# Fitting a minibinder helix to a phosphatase-family protein

How do you cover a surface that mixes oily side chains with polar and charged ones? Burying hydrocarbon is favorable, but a polar group that loses its water needs a new partner. This largely helical site poses both problems. It belongs to a phosphatidic acid phosphatase type 2/haloperoxidase domain-containing protein from an unclassified Limnohabitans.

Target sequence: MQQLLSKLILLGSMAVLSLQAHALDSTTRNANLVTIGLPAFAAGMSFLNDDTAGVVQLVKSEVVTLGIVEVLKSTTHEMRPNGKDDKSFPSGHAAVAFSAAQYMQMKGGWEYGVPAYLAASYVAWARVDAREHHWRDVAAGAATGMLTTYYFTDANTGRRLGMSWTGRSASLQFQQPLN

Starting minibinder, 72 residues: SLKAEVENLFLSIIFDTQFITQLRHKAKRIEKRDPEKSRRLRRLARETVRILRAHIRAFPRAVRAYRRELAQ

This is the structural model for those sequences.
């Protein structure tokens, strides 16, 4: 495939440059990139905060989320709106994206969470727009990702390493949500 | 395409915002330990804010252009 788009940009946007694969439209390409980009930003957030336990929590959440999605796809046999296959329910893209958004919300509060949920919502819309999933598929995927991530994520681990508002103590604030 | 431009601007606004937030928080964490790097991170965040503002200004224009295309 010729490198037609090598001059695109970069920039801290996932503004892509989607190299044009003959088979993908820009919306599908963007959804794929955001599905990877959200977990990458979530991991970057935790690395910048020296929260390696948080990174493990994120990886567990994503792996378990994908495992649940795969089991459900293999057992429900729901046909996609575009007729491509019978792996419609639930949406893996929505599950991965909302898992990462839930992680960022839990670790950083709404300053991180609002942009992350908007990006995950874009992924869900793009999958329905591409006729890869029904809205119920993306809703179920989002719920799976968020619930799994809620189960595995401890909002307090990064705070212990990075907090200085009350001195260096990790005492009272560890047991209660901030934000 | 005009649809792609709208989508790319939307996503750029979101990820620029995330990037700014992460830079500012890192700069605050290291400002006593490494004040020179903290100032560089804050400068990069301010530069990214200018890019973000440009994307925010362009977004409604791109949406209007796309809506005009659909009306034809």
């Amino acid at each position: 495939m010729q490198q037609l788009l090598s001059k695109l940009i970069l920039l801290g946007s996932m503004a892509v440059l989607s190299l044009q694969a003959h088979a993908l439209d820009s919306t599908t390409r963007n959804a794929n990139l955001v599905t990877i980009g959200l977990p990458a930003f979530a991991a970057g957030m935790s690395f910048l905060n020296d929260d390696t336990a948080g990174v493990v929590q994120l990886v567990k959440s994503e792996v378990v989320t994908l495992g649940i999605v795969e089991v459900l796809k293999s057992t429900t046999h729901e046909m996609r709106p575009n007729g491509k296959d019978d792996k419609s329910f639930p949406s893996g893209h929505a599950a991965v994206a909302f898992s990462a958004a839930q992680y960022m919300q839990m670790k950083g509060g709404w300053e991180y969470g609002v942009p992350a949920y908007l990006a995950a919502s874009y992924v869900a819309w793009a999958r329905v727009d591409a006729r890869e999933h029904h809205w119920r598929d993306v809703a179920a995927g989002a719920a799976t990702g968020m619930l799994t991530t809620y189960y595995f994520t401890d909002a307090n681990t990064g705070r212990r390493l990075g907090m200085s508002w009350t001195g260096r103590s990790a005492s009272l604030q560890f047991q209660q949500p901030l934000n | 395409s005009l649809k792609a431009e709208v989508e790319n601007l939307f996503l750029s606004i979101i990820f620029d915002t995330q990037f700014i937030t992460q830079l500012r928080h890192k700069a605050k964490r290291i400002e006593k330990r490494d004040p020179e790097k903290s100032r560089r991170l804050r400068r990069l965040a301010r530069e990214t804010v200018r890019i973000l503002r440009a994307h925010i200004r362009a977004f409604p224009r791109a949406v209007r252009a796309y809506r005009r295309e659909l009306a034809q």

Every structure and outcome here is computed, and none has been tested in the lab. Each mutant carries replacements in the binder and is compared with the best design so far, called the reference.

## Q22M and R29K

What do methionine and lysine bring to the binder's first helix?

Prediction: The mutant outperforms the starting design in silico and becomes the reference. Binder Met22 keeps glutamine's contact with target Met45 but leaves Tyr112. Binder Lys29 trades arginine's salt bridge to target Asp50 for hydrogen bonds to Asn49 and the Ser164 backbone. The pose shifts, and binder Phe15 loses target Val34 and Leu38. Methionine may suit its oily neighbor better, though either replacement could explain the gain.

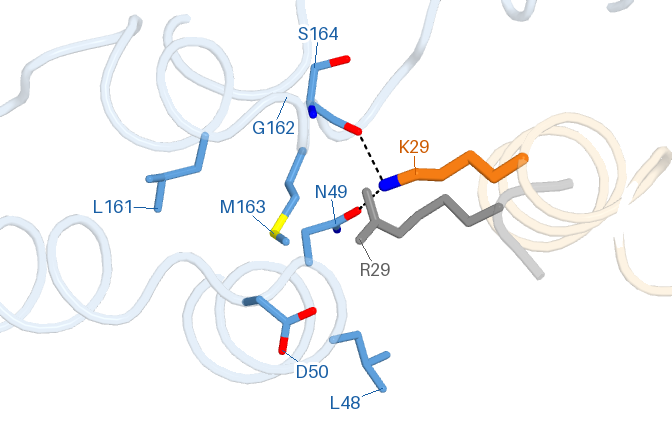
R29K, with the old side chain gray, the new one orange, and target residues including Asn49, Asp50 and Ser164 blue. Only one of the repeated predictions is pictured each time, with dashes for its possible hydrogen bonds; the text goes by what most predictions agree on, which may be fewer bonds.

## L11H and R42W

What happens with histidine in the first helix and tryptophan in the second?

Prediction: The pair is predicted to impair binding severely. In the reference, binder Leu11 nestles among target Asn30, Val34 and Tyr122, while binder Arg42 has no lasting contact. The mutant cannot be placed reliably. A polar ring in leucine's position is the likelier cause.

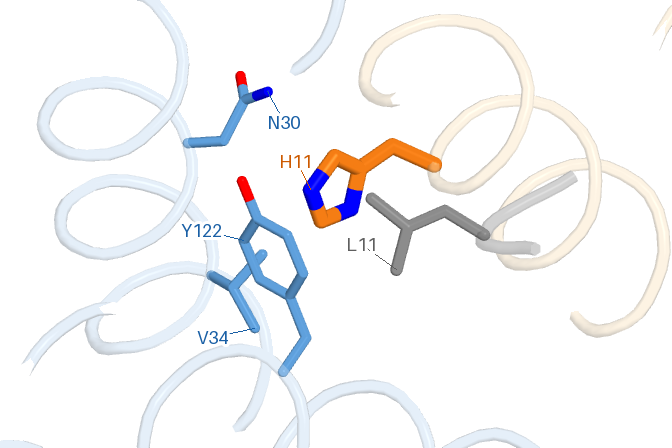
L11H beside target Asn30, Val34 and Tyr122.

## K3F and R24Q

How does the binder fare with two positive side chains made neutral?

Prediction: It underperforms badly in silico, with no dependable binding position. Binder Lys3 lies against target Trp125 and forms a salt bridge with Asp129, whereas binder Arg24 has no regular partner. Phenylalanine cannot pair with a charge, which may explain the loss.

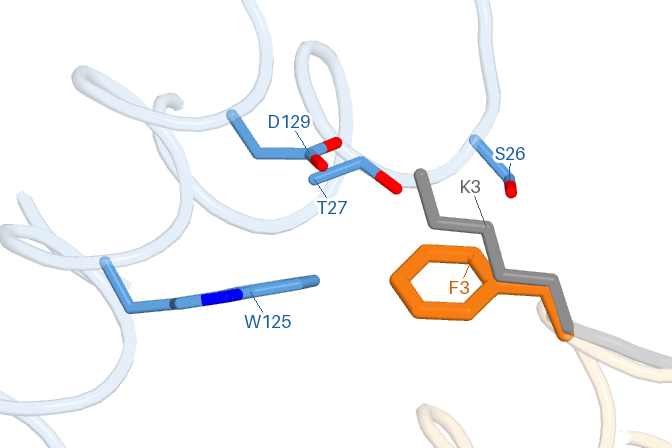
K3F laid onto the reference pose, near target Trp125 and Asp129.

## I14W and Q18F

What do two aromatic rings do in the middle of the first helix?

Prediction: This mutant is predicted to bind far more weakly. Binder Ile14 rests on target Pro115, Leu118 and Ala119. Binder Gln18 meets target Phe41, Tyr112 and Pro115 and hydrogen-bonds to the Tyr112 backbone. With both enlarged, no convincing complex emerges, suggesting too little room for the added bulk.

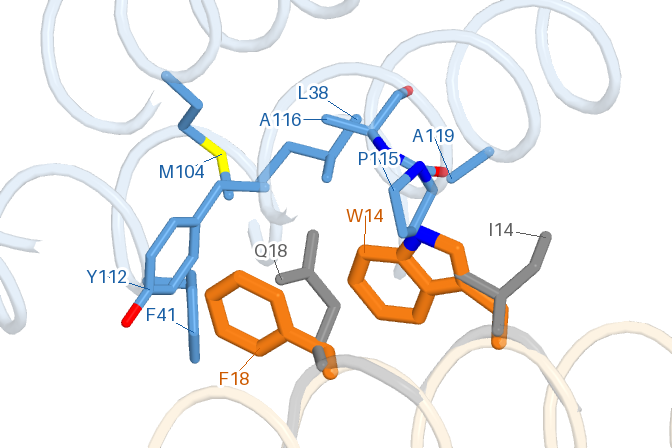
I14W and Q18F laid onto the reference pose, by target Phe41, Tyr112, Pro115 and Ala119.

## E7H and L11Y

Can histidine and tyrosine stand in for glutamate and leucine?

Prediction: Together they are predicted to impair binding greatly, leaving the pose uncertain. Binder Glu7 normally hydrogen-bonds to target Thr27 and Tyr122 and leans on Trp125. Histidine may not reproduce those bonds, and tyrosine may crowd the space binder Leu11 fills. Either could be responsible.

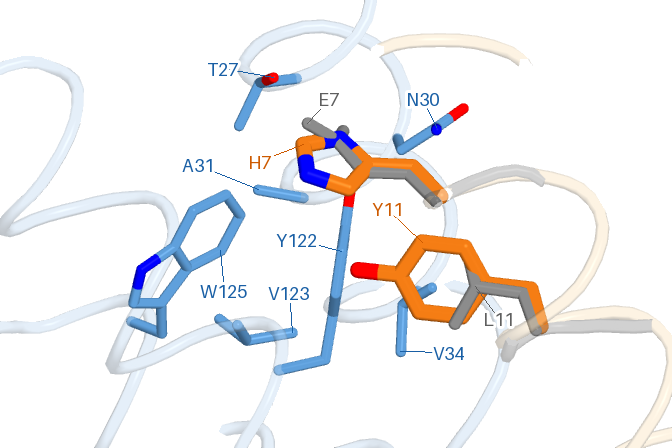
E7H and L11Y laid onto the reference pose, near target Thr27, Val34, Tyr122 and Trp125.

## A4G and R24K

Does it matter if alanine becomes glycine and arginine becomes lysine?

Prediction: Modelled binding is about the same, so the reference stays. Binder residue 4 only grazes target Ser26, with or without its methyl group, and binder residue 24 stays uninvolved.

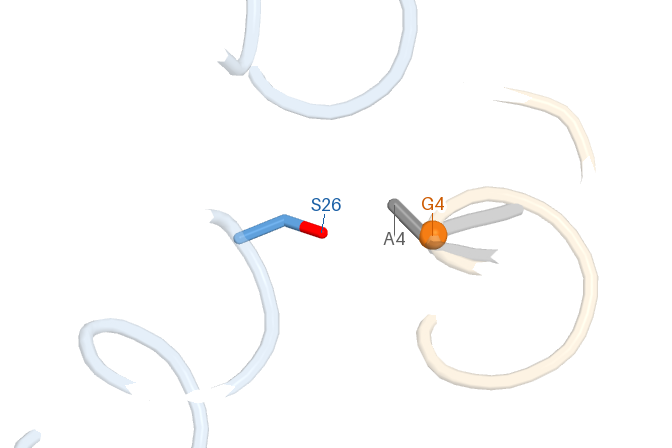
A4G near target Ser26, with the old binder laid onto the new pose.

## A4G and K29I

What if that glycine comes with an isoleucine instead?

Prediction: The mutant roughly matches the reference in silico and is not kept. The pose shifts, and binder Ile29 touches target Gly167 in place of lysine's hydrogen bonds to Asn49 and Ser164. Those bonds appear dispensable, or else the new contact compensates.

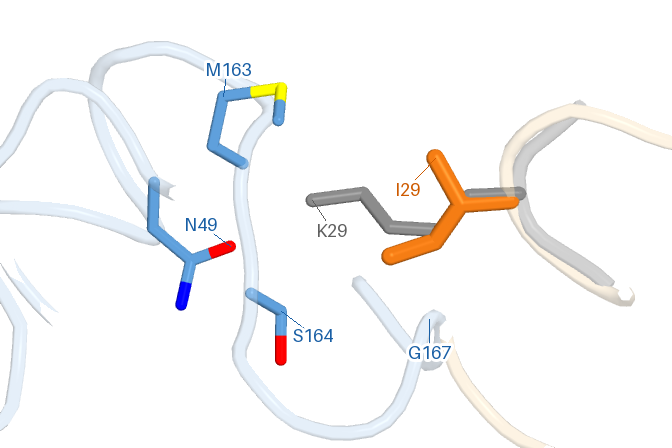
K29I with target Asn49, Met163, Ser164 and Gly167.

## H25R and K26H

What follows when neighboring positions become arginine and histidine?

Prediction: The mutant is predicted to bind more tightly and becomes the reference. Binder His25 lay against target Trp165 and Thr166. In a shifted pose, Arg25 forms a salt bridge with target Glu111, hydrogen-bonds to the Gly108 backbone and contacts Tyr112 and Asn179. Binder His26 reaches target Leu48, where lysine had no steady partner.

Elsewhere, binder Phe15 regains target Val34 and Leu38, binder Met22 moves from target Met45 to Phe41, and binder Lys29 loses its earlier hydrogen bond to target Asn49. Arginine's reach and charge plausibly help, but the credit belongs to the pair.

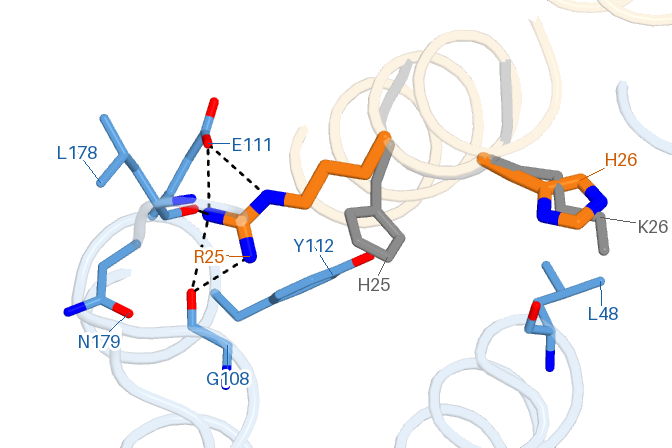
H25R and K26H near target Leu48, Gly108, Glu111 and Tyr112, with the old binder laid onto the new pose.

## L11I and K37Y

How do leucine's isomer and a second-helix tyrosine fare?

Prediction: Computed binding is essentially unchanged, and the reference stands. Binder Ile11 keeps leucine's contacts with target Asn30, Val34 and Tyr122, consistent with a space suited to medium-sized aliphatic groups. Binder residue 37 remains off the interface, while binder Phe15 picks up target Gly37.

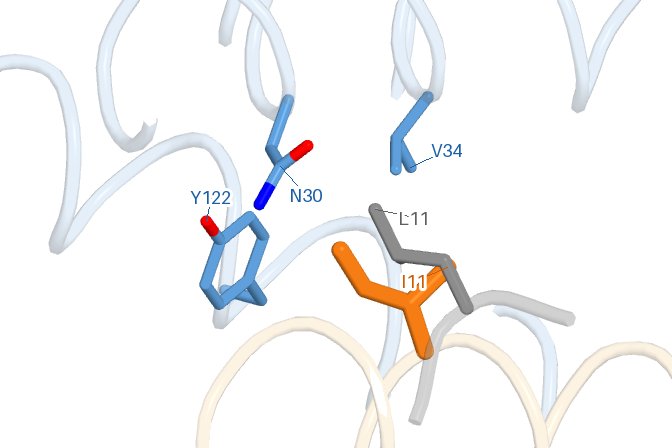
L11I among target Asn30, Val34 and Tyr122.

## E7G and K29P

What do glycine and proline do toward opposite ends of the first helix?

Prediction: The mutant underperforms in silico. Binder Gly7 lacks glutamate's hydrogen bonds and merely brushes target Asn30 and Tyr122. Binder Pro29 gives up lysine's current links, a salt bridge to target Asp50 and hydrogen bonds to the Leu48 and Asn49 backbones. The pose shifts, bringing binder Ala4 against target Ser26 and Asn30 and binder Leu11 against target Ala119, evidently without making up the loss. Both replacements may also destabilize the helix.

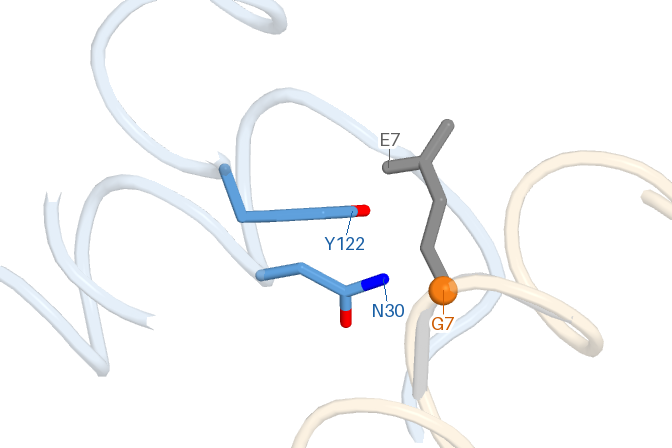
E7G near target Asn30 and Tyr122, with the old binder laid onto the new pose.

## A4G and R40N

What does glycine at position 4 do alongside a second-helix asparagine?

Prediction: The mutant is level with the reference in silico and is set aside. Binder Gly4 skims target Ser26 as alanine does, and binder residue 40 engages the target in neither form.

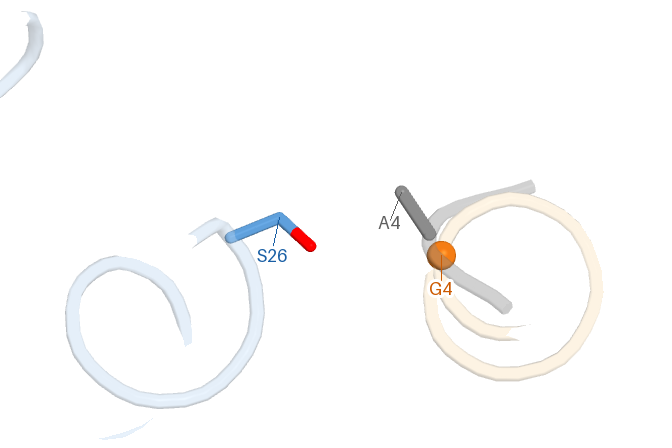
A4G beside target Ser26.

## L11Y and L41V

What if one leucine grows and another shrinks?

Prediction: The mutant is predicted to bind much more weakly and has no trustworthy pose. Binder Leu41 lies outside the interface, so suspicion falls on tyrosine crowding target Asn30, Val34 and Tyr122. Every mutant with a ring at binder position 11 fares poorly, although each carries a second replacement, and valine here could disturb the binder's own fold.

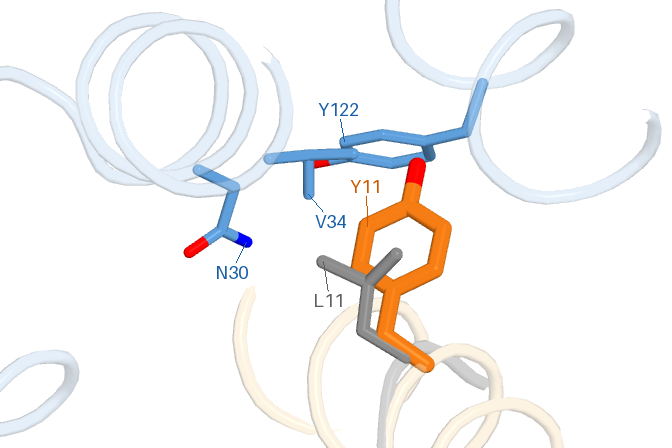
L11Y laid onto the reference pose, with target Asn30, Val34 and Tyr122.

## R40S and I51L

Do two replacements within the second helix change anything?

Prediction: Modelled binding holds about steady, and neither is carried forward. Neither position contacts the target consistently, before or after. Binder Lys29 gains contact with target Asn49, while binder Phe15 slips from target Val34 and Leu38.

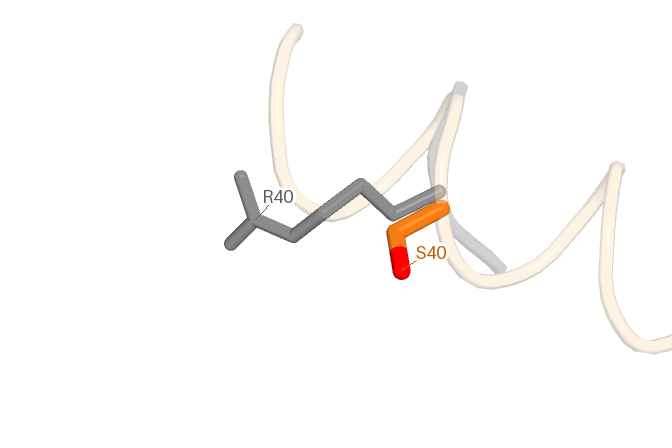
R40S, with the old binder laid onto the new pose and no target residue close enough to draw.

## I14V and Q18L

How do valine and leucine fare in the middle of the first helix?

Prediction: They are predicted to improve binding, making this the new reference. Binder Val14 keeps target Pro115 and Ala119 but releases Leu118, which binder Phe10 takes up. Binder Leu18 gives up glutamine's hydrogen bond, retains target Phe41, Tyr112 and Pro115, and adds Met104. This oily patch probably prefers hydrocarbon to an amide, provided it fits, as the earlier aromatic pair apparently does not. Neither replacement is tested alone.

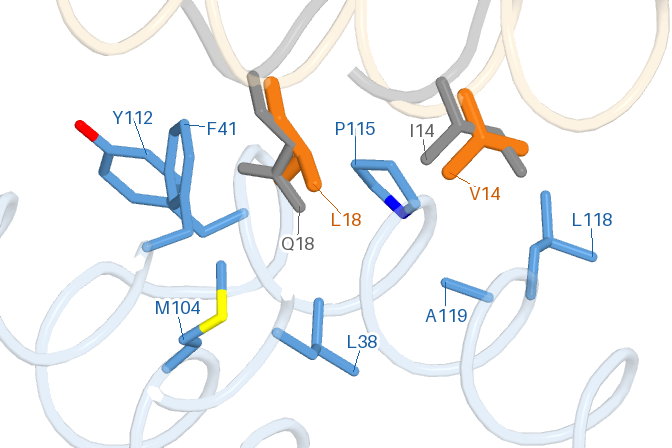
I14V and Q18L with target Phe41, Met104, Tyr112, Pro115 and Ala119.

## F15V and H26Y

What comes of removing one ring and enlarging another?

Prediction: There is no clear change in silico, so the reference remains. Binder Val15 loses phenylalanine's contacts with target Val34 and Leu38, and binder Tyr26 meets target Leu48 as histidine does. The Phe15 contacts, which come and go between mutants, seem to contribute little.

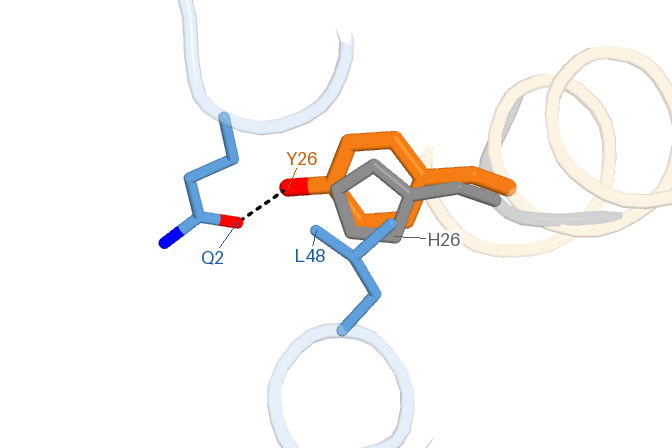
H26Y with target Gln2 and Leu48.

## F19L and H26Y

What if that tyrosine is paired with leucine at position 19?

Prediction: The mutant is predicted to bind about as tightly and is not adopted. Binder Leu19, like phenylalanine, only skirts target Phe41, and binder Tyr26 preserves the contact with target Leu48.

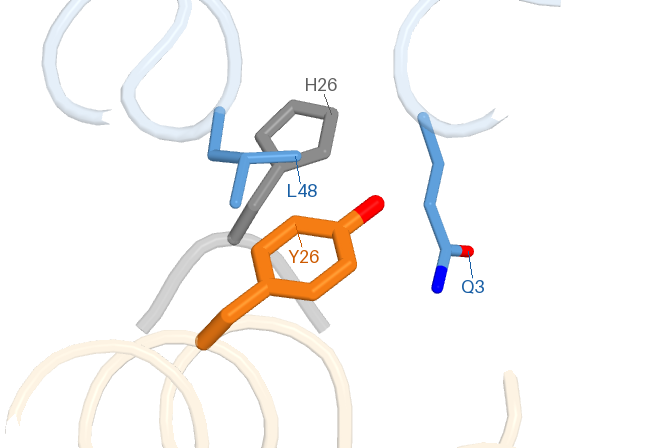
H26Y with target Gln3 and Leu48.

## S12I and E36R

What do an added hydrophobic side chain and a charge reversal do?

Prediction: Computed binding stays much the same, and the reference is retained. Binder positions 12, in the first helix, and 36, in the second, have no persistent target partner in either form, which probably explains the indifference.

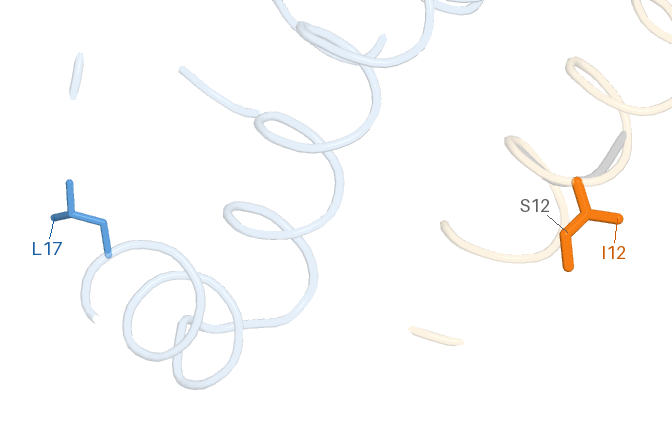
S12I with target Leu17.

## The resulting design

The best design carries I14V, Q18L, Q22M, H25R, K26H and R29K. It far outperforms the start in silico, and its interface is predicted with confidence.

Final sequence: SLKAEVENLFLSIVFDTLFITMLRRHAKKIEKRDPEKSRRLRRLARETVRILRAHIRAFPRAVRAYRRELAQ

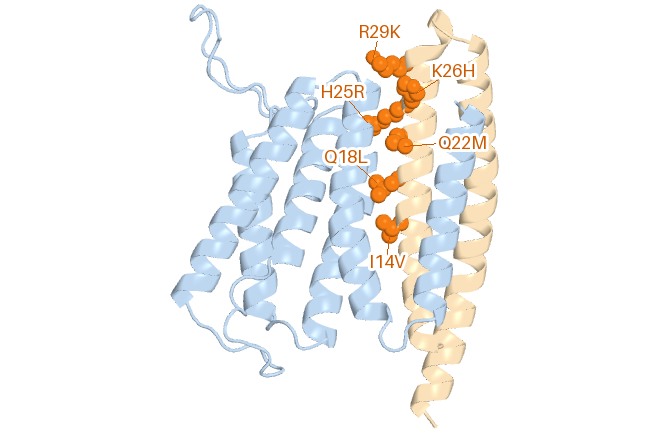
The final complex, with the target pale blue, the binder pale orange, and side chains that differ from the start as orange spheres.

## What this target wants from a binder

The predictions favor one helix with an oily middle and polar ends. In the middle, they favor moderate size: leucine or isoleucine at binder position 11, against target Val34 and Tyr122, and the binder's Val14 and Leu18 around target Pro115. Binder Phe10 extends this surface over target Leu118 and Tyr122, and binder Met22 over target Phe41, Leu48 and Tyr112.

Toward the ends, they favor complementary polar groups. Binder Lys3 pairs with target Asp129, and binder Glu7 hydrogen-bonds to target Thr27 and Tyr122. At the other end, binder Arg25 and Lys29 pair with target Glu111 and Asp50, while histidine or tyrosine at binder position 26 covers target Leu48.

Because replacements come in pairs, individual preferences remain inferences. Still, the predictions argue against rings at binder position 11, large aromatics at 14 and 18 together, removing the polar side chains at 3 or 7, and combining glycine at 7 with proline at 29. Replacements away from the contact face show no predicted benefit.